# Designing a minibinder against a DUF192 domain

The target is a DUF192 domain-containing protein from the unclassified Parcubacteria group.

Target sequence: MGIVFYFTVIRVDASYEALQRRLNEIAQFPESADATVIVGNALFFVAVAETRDEQLRGLSNIKNLPPNTGMLFPQEQAARYIFWMKDMKIPIDFIWMADNQVVHLNKSVQPPPPLDLIVPDVGADMVLELAAGSIAANGIATSSPVIITYNEQTD

Starting binder, 69 residues: ARMLGFGPLSEKQLEKVIEFLRQLIANSEKTGDYSNKAKIRFLERLKKKYKNDPEAVKLLDQIIDVFEQ

The two are predicted to dock like this:
């Protein structure tokens, strides 16, 4: 029992530390990002949460989101997806996208308490999470155009 | 943030899931127990409350699966 518990805790902590290192690497070497995202005139370098486990983890427990980095959550179809801020340590901005444009925004969503559910009133097939303040700093608005380029050549 | 992955849901099903999640959050705040075990226990109580509504039970099982990950 104690061995299983200890092993599980270590694996979870190492996973979040690995993601933090990945985000720091993207900040230093933006060409290493999983994708680049242009929203309006602003350029972001992102890790992509592709699998169910990656999307469920999201940016939970991350201590710092370096400037112009973020996480992209692609979906196969547009829908009203549910996010929550459980285990978030930093405030973030949400950019909801469909049809290559911004369809909804959440500015400076705070870590708990209280624990927030984040659910838009419109369908989106792509969600971008950024450091809080990114929307305002870059003049991002609904209908801002979105261009996403995936960087699949990783050695 | 954590994306809570549910399968395809109608708008009515989505609204029901959101309501269950809000009740779950309110219960965690009231009790001060934020553990996954406490969340699952609360959701099991809701399943008993909704035992005659098979669609509600199905949605509650999907929510419980999130906390068993």
């Amino acid at each position: 029992m104690g061995i299983v518990f200890y092993f599980t805790v270590i694996r979870v902590d190492a996973s979040y530390e690995a993601l933090q290192r990945r985000l720091n690497e993207i900040a230093q070497f933006p060409e290493s990002a999983d994708a680049t995202v242009i929203v309006g005139n602003a350029l972001f370098f992102v890790a992509v949460a592709e699998t169910r486990d990656e999307q469920l983890r999201g940016l939970s427990n991350i201590k710092n989101l370096p400037p112009n980095t973020g996480m992209l959550f692609p979906q196969e179809q547009a829908a009203r997806y549910i996010f929550w801020m459980k285990d978030m340590k930093i405030p973030i901005d949400f950019i909801w996208m469909a049809d290559n444009q911004v369809v909804h925004l959440n500015k400076s969503v705070q870590p708990p308490p209280p624990l927030d559910l984040i659910v838009p009133d419109v369908g989106a097939d792509m969600v971008l999470e950024l450091a809080a303040g990114s929307i305002a700093a870059n003049g991002i608005a609904t209908s801002s155009p979105v261009i996403i380029t995936y960087n699949e050549q990783t050695d | 943030a954590r994306m809570l992955g549910f399968g395809p849901l109608s708008e009515k099903q989505l609204e029901k899931v959101i309501e269950f999640l809000r009740q779950l959050i309110a219960n965690s705040e009231k009790t001060g127990d934020y553990s996954n075990k406490a969340k699952i226990r609360f959701l099991e109580r809701l399943k008993k409350k909704y035992k005659n509504d098979p669609e509600a039970v199905k949605l509650l099982d999907q929510i419980i699966d999130v906390f068993e990950q």

The binder's N-terminal loop runs along target Ile82, Phe83 and Trp84, beside the target helix carrying Arg52, Gln55 and Leu56. The binder's first helix covers target Arg80, Ile82, Trp84, Leu115, Leu117 and Val119, while its third reaches Arg52 and Trp84.

Every structure here, and every gain, loss or tie, is a computational estimate rather than a measurement. Each round mutates the parent, the best binder so far, and mutations carry forward only when a new parent is declared.

## Round 1: p.Ala1Trp and p.Pro8Gln

Q: Compared with the parent, does this version have improved binding?

A: No, predicted binding declines sharply, and no reliable pose emerges. The parent's Ala1 nestles against target Phe83 and Phe94, its backbone hydrogen-bonding to Glu129. Tryptophan may be too bulky there, although the loss of Pro8, which grazes target Gln77, could contribute.

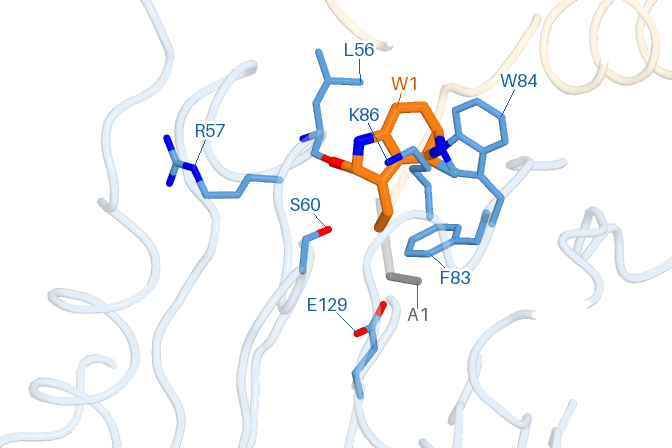
p.Ala1Trp near target Phe83, Trp84 and Glu129, with the old side chain gray, the new one orange and target residues blue. Throughout, dashed lines are the polar contacts of just the one model drawn; the discussion ignores those that don't recur across predictions.

## Round 2: p.Ala1Asp and p.Ile25Val

Q: Is this variant a gain, a loss or neutral?

A: A large predicted loss, with no dependable pose. Aspartate would bring negative charge near target Glu129, while valine shortens a side chain resting on target Trp84, Leu115 and Leu117. Either could be responsible.

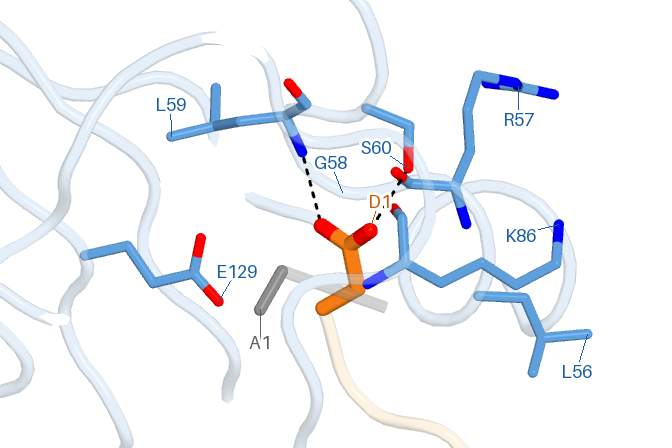
p.Ala1Asp near target Leu59, Ser60 and Glu129.

## Round 3: p.Pro8Asn and p.Leu14Glu

Q: Do these mutations weaken the interaction?

A: Yes, the modelled interaction weakens. Asn8 gains a hydrogen bond to target Gln77, and Glu14 forms a salt bridge with target Arg80, but Leu14's packing on target Ile82 disappears. The new polar contacts apparently cannot repay that hydrophobic loss.

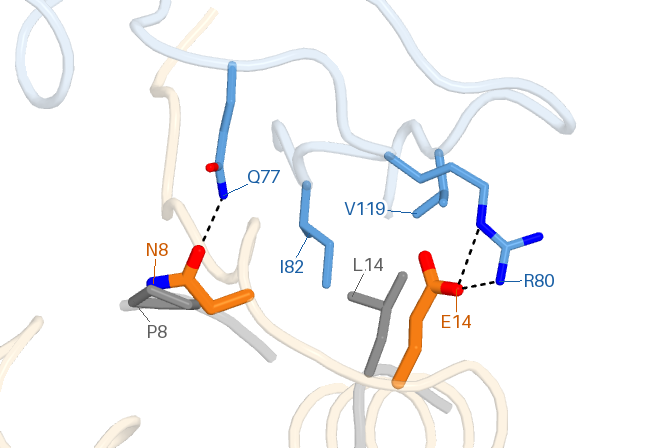
p.Leu14Glu and p.Pro8Asn with target Gln77, Arg80 and Ile82.

## Round 4: p.Met3Asn and p.Leu4Arg

Q: Does this pair make the binder stick better?

A: No, predicted binding is far worse, and the placement becomes uncertain. Met3 lies against target Gln55, Gln75, Tyr81 and Phe83, and Leu4 against Ile82 and Trp84. Asparagine may be too short, and arginine poorly suited to that greasy surface.

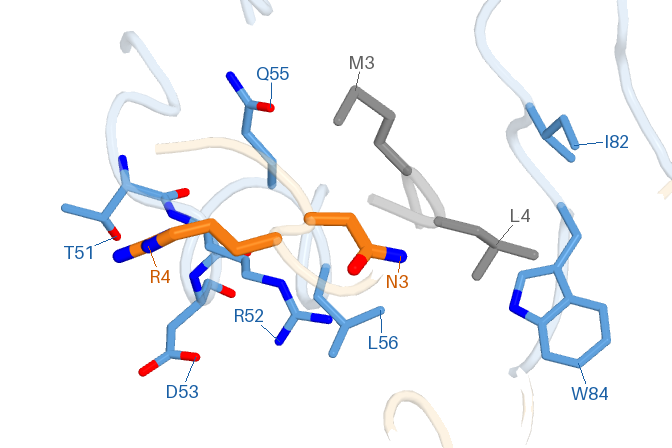
p.Met3Asn and p.Leu4Arg laid onto the parent's pose, near target Gln55, Ile82 and Trp84.

## Round 5: p.Glu11Arg and p.Asp65Gln

Q: With these mutations, is binding tightened or loosened?

A: Loosened, by the look of the model. Two salt bridges vanish: Glu11 with target Arg80, and Asp65 with target Arg52. Gln65 finds no lasting partner, and Arg11 puts positive charge beside Arg80, probably adding repulsion.

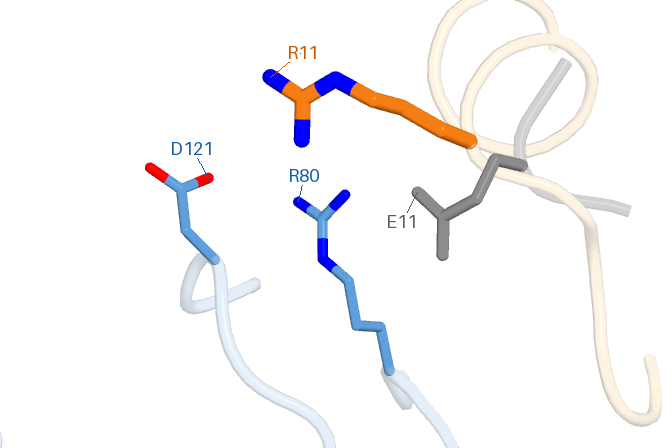
p.Glu11Arg with target Arg80 and Asp121.

## Round 6: p.Leu21Phe and p.Phe67Tyr

Q: Does this version improve on the parent?

A: No, computed binding declines. Tyr67 still touches target Trp84, but Phe21 trades target Ile82 for Trp84 while keeping Leu117. Binder Arg2 also loses hydrogen bonds to target Ser60 and Lys86, so the larger side chains may disturb the fit some distance away.

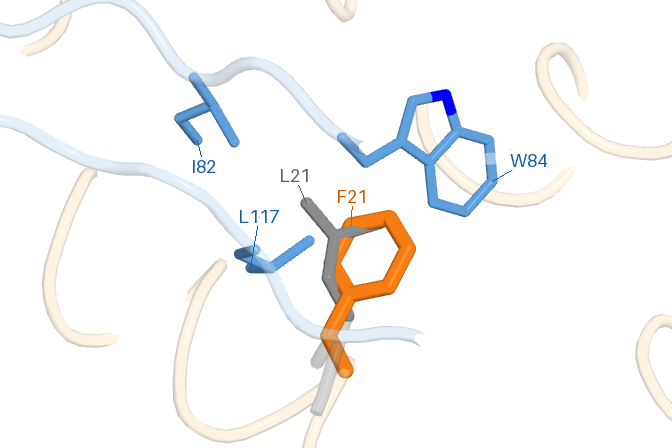
p.Leu21Phe with target Ile82, Trp84 and Leu117.

## Round 7: p.Leu21Val and p.Arg22Phe

Q: How would you label this variant: gain, loss or neutral?

A: A large loss is predicted. Val21 keeps target Leu117 but no longer reaches Ile82, and Phe22 loses Arg22's faint touch on Leu117. Both a larger and a smaller residue at binder position 21 give up target Ile82, suggesting that leucine's shape matters.

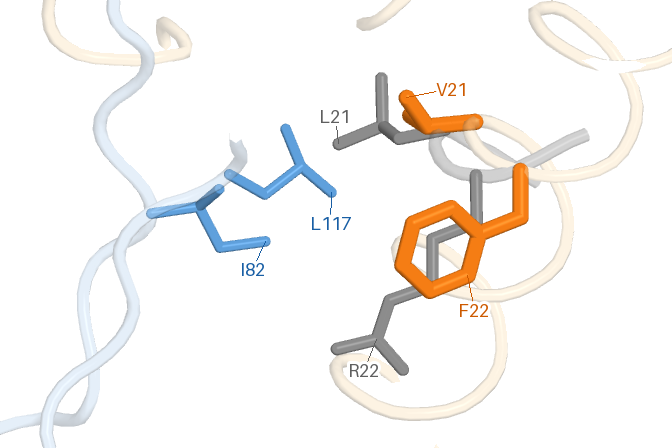
p.Leu21Val and p.Arg22Phe with target Ile82 and Leu117.

## Round 8: p.Leu14Val and p.Ile18Asp

Q: Does this pair weaken the interaction?

A: Yes, greatly, in the prediction, and no convincing pose remains. Valine shortens the side chain covering target Arg80 and Ile82. Aspartate puts charge where Ile18 meets target Val119, and burying an unpaired charge is usually costly.

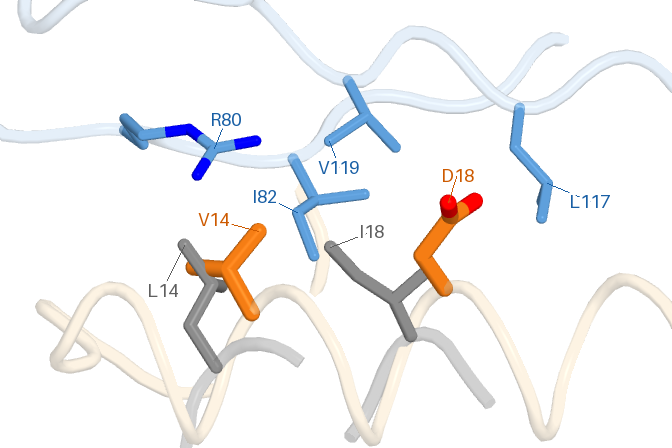
p.Leu14Val and p.Ile18Asp with target Arg80, Ile82 and Val119.

## Round 9: p.Glu11Leu and p.Leu21Glu

Q: Would these mutations help the binder stick?

A: No, expected binding is much worse, with no trustworthy pose. Leu11 cannot form a salt bridge with target Arg80, and Glu21 would face hydrophobic target Ile82 and Leu117. Both positions seem chemically mismatched.

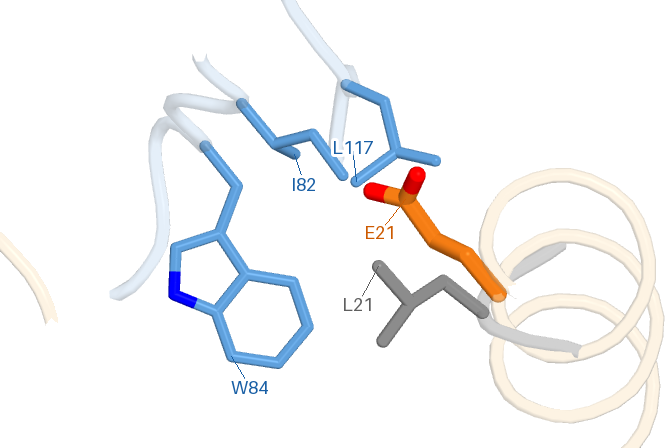
p.Leu21Glu laid onto the parent's pose, with target Ile82, Trp84 and Leu117.

## Round 10: p.Ile18Ala and p.Glu29Ser

Q: Is binding tightened or loosened here?

A: Loosened, according to the prediction. Ala18 only skims target Val119, although binder Leu14 now packs there. Ser29 gives up marginal contacts with target Pro114 and Leu115. Losing isoleucine's bulk seems the likelier cause.

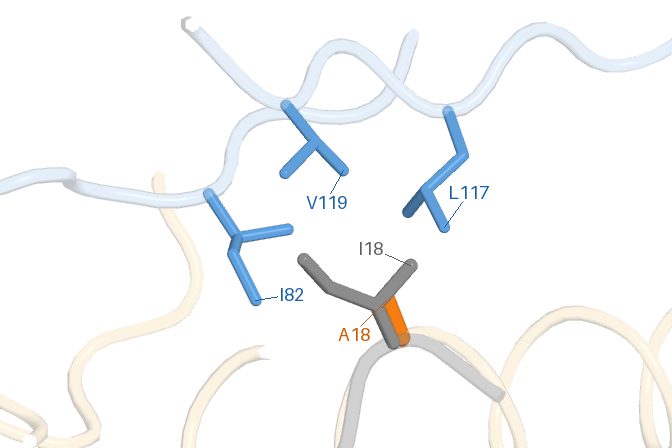
p.Ile18Ala with target Ile82, Leu117 and Val119.

## Round 11: p.Arg2Pro and p.Leu14Glu

Q: Against the parent, has binding improved?

A: No, predicted binding falls steeply. Pro2 keeps a backbone bond to target Trp84 but loses arginine's other hydrogen bonds and its salt bridge to target Asp87. Glu14 again abandons target Ile82 and pairs with Arg80, while binder Glu11 loses its own bridge there. The two glutamates may compete.

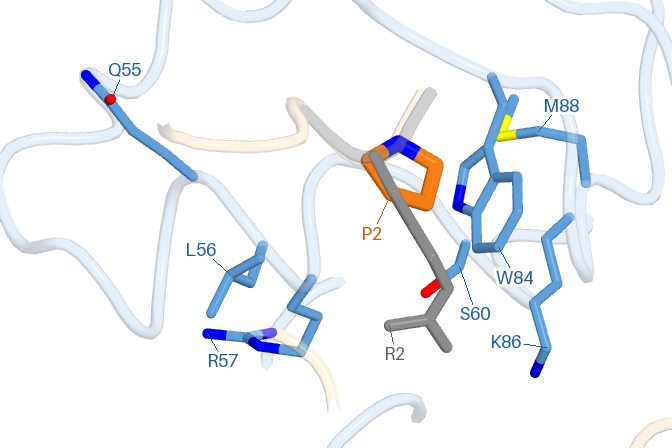
p.Arg2Pro with target Ser60, Trp84 and Met88.

## Round 12: p.Val17Ser and p.Asp65Asn

Q: Gain, loss or neutral?

A: Neutral, as computed. Ser17, like valine, merely brushes target Ile82. Asn65 gives up the salt bridge to target Arg52, while binder Leu14 and Val66 pick up packing on target Val119 and Leu56. That bridge looks dispensable, which points toward p.Glu11Arg as the problem in round 5.

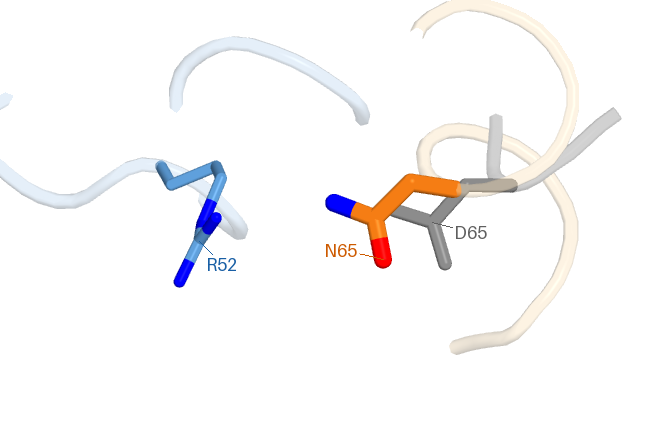
p.Asp65Asn with target Arg52.

## Round 13: p.Leu4Gln and p.Leu14Gln

Q: Do these glutamines weaken the interaction?

A: Yes, the predicted weakening is large, and the model settles on no firm pose. Both leucines cover target Ile82, with Leu4 also meeting Trp84. Polar amides probably make poor substitutes on this hydrophobic patch.

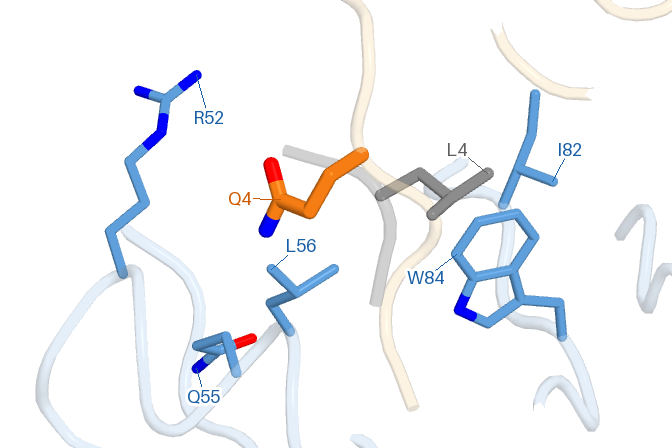
p.Leu4Gln with target Leu56, Ile82 and Trp84.

## Round 14: p.Ala1Met and p.Gln69Arg

Q: Does this combination make the binder stick better?

A: No, modelled binding is worse. Met1 leaves target Phe83 and Phe94 and takes over several of Arg2's contacts, including the backbone bond to target Trp84. Arg2 shifts toward target Gln55 and Gln75, suggesting that the loop slips by one residue. Arg69 also loses glutamine's packing on target Leu56.

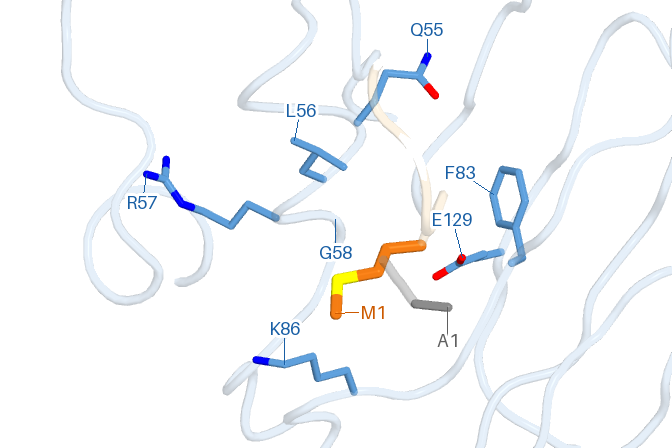
p.Ala1Met with target Leu56, Lys86 and Glu129.

## Round 15: p.Met3Gln and p.Pro8Val

Q: Do these mutations tighten or loosen binding?

A: They tighten it in the model, and this variant becomes the parent. Gln3 retains methionine's contacts with target Gln55 and Phe83, drops Tyr81, and hydrogen-bonds to Gln75. Unlike asparagine, it roughly preserves methionine's reach. Val8 packs against target Gln77 and Ala79, where proline hardly made contact. Either mutation, or both, may supply the gain.

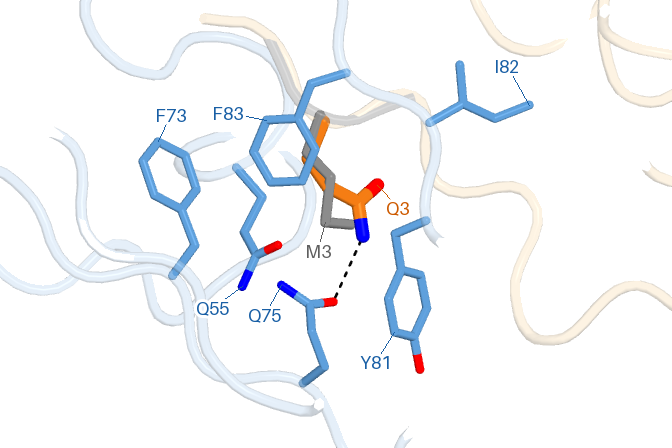
p.Met3Gln with target Gln55, Gln75 and Phe83.

## Round 16: p.Arg2Gln and p.Gly5Gln

Q: Compared with the new parent, is binding improved?

A: No, predicted binding is on a par. Gln2 loses the salt bridge to target Asp87 but keeps the backbone bond to Trp84 and adds another hydrogen bond there. Gln5 packs on target Arg52 and Leu56 and bonds to Gln55, where glycine offered little. Gains and losses may cancel.

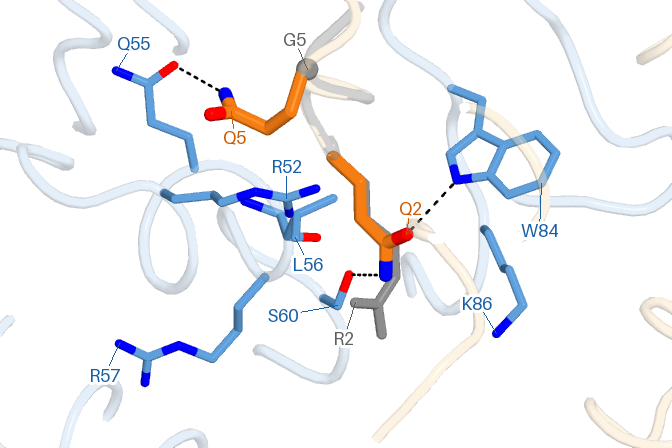
p.Arg2Gln and p.Gly5Gln with target Arg52, Gln55, Leu56 and Trp84.

## Round 17: p.Ala1Gly and p.Gly5Gln

Q: Which label fits: gain, loss or neutral?

A: Loss, by prediction. Gln5 repeats its contacts, but Gly1, though still bonded to target Glu129, no longer packs on Phe83 and Phe94. Since Gln5 was tolerated in the previous round, the missing alanine methyl group is the likelier cause.

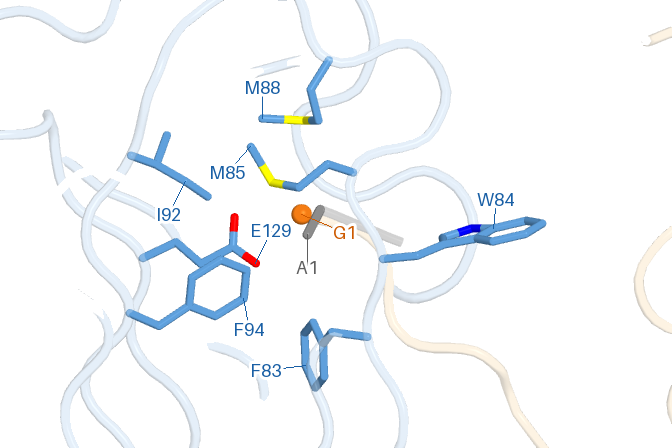
p.Ala1Gly with target Phe83, Phe94 and Glu129.

## Round 18: p.Arg2Gln and p.Tyr34Phe

Q: Does this pair weaken the interaction?

A: No, the computed interaction is essentially unaffected. Gln2 again gives up target Asp87 while hydrogen-bonding to Ser60 and Trp84. Phe34 just grazes target Lys86, whereas tyrosine had no stable contact. Glutamine appears an adequate replacement for arginine.

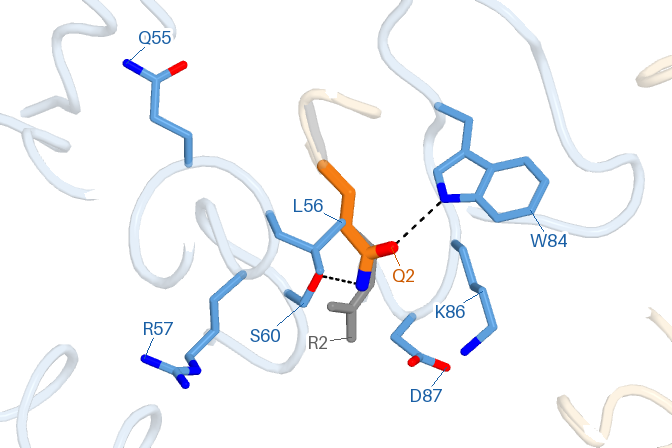
p.Arg2Gln with target Ser60, Trp84 and Asp87.

## Round 19: p.Arg2Gln and p.Lys39Phe

Q: Do these mutations make the binder stick better?

A: Yes, predicted binding improves, and this variant becomes the parent. Gln2 holds target Leu56 and Trp84. Lys39 had placed positive charge near target Lys86, whereas Phe39 packs against both Lys86 and Trp84. Binder Tyr34 also settles onto target Leu115. Because p.Arg2Gln featured in two ties, phenylalanine probably drives the gain, though it is never tested alone.

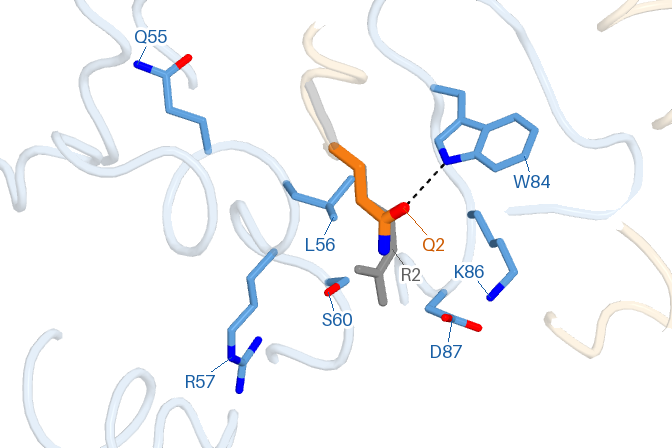
p.Arg2Gln with target Leu56, Trp84 and Lys86.

## The resulting design

The best design overall comes from round 19 and carries p.Arg2Gln, p.Met3Gln, p.Pro8Val and p.Lys39Phe. It is predicted to bind far better than the starting binder, with a confidently modelled interface.

Final sequence: AQQLGFGVLSEKQLEKVIEFLRQLIANSEKTGDYSNKAFIRFLERLKKKYKNDPEAVKLLDQIIDVFEQ

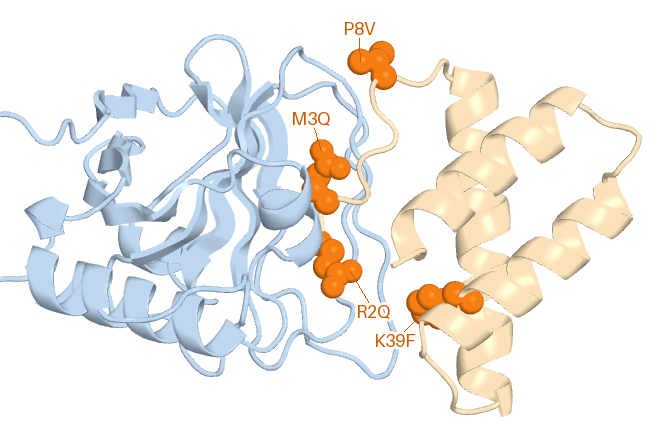
The final complex, with the target pale blue, the binder pale orange and side chains that differ from the start as orange spheres.

## What this target wants

The mutations come in pairs, so preferences at single positions remain inferences.

The predictions favor an N-terminal binder loop whose backbone bonds to target Glu129, Trp84, Gln55 and Ile82. Alanine suits binder position 1, against target Phe83 and Phe94, as every larger or smaller replacement appears in a poorer design. Position 2 accepts arginine or glutamine, position 3 suits glutamine reaching target Gln75, and position 8 suits valine beside target Gln77 and Ala79.

They also favor hydrophobic cover over target Ile82, Trp84, Leu115, Leu117 and Val119, supplied by binder Leu4, Leu14, Ile18, Leu21, Ile25 and Phe67, with Phe39 against target Trp84 and Lys86. Binder Glu11 seems worth keeping opposite target Arg80, while the salt bridges to target Arg52 and Asp87 look optional.

The predictions disfavor polar or shortened side chains on that hydrophobic patch, extra bulk at binder position 21, proline at position 2, and positive charge at positions 11 and 39.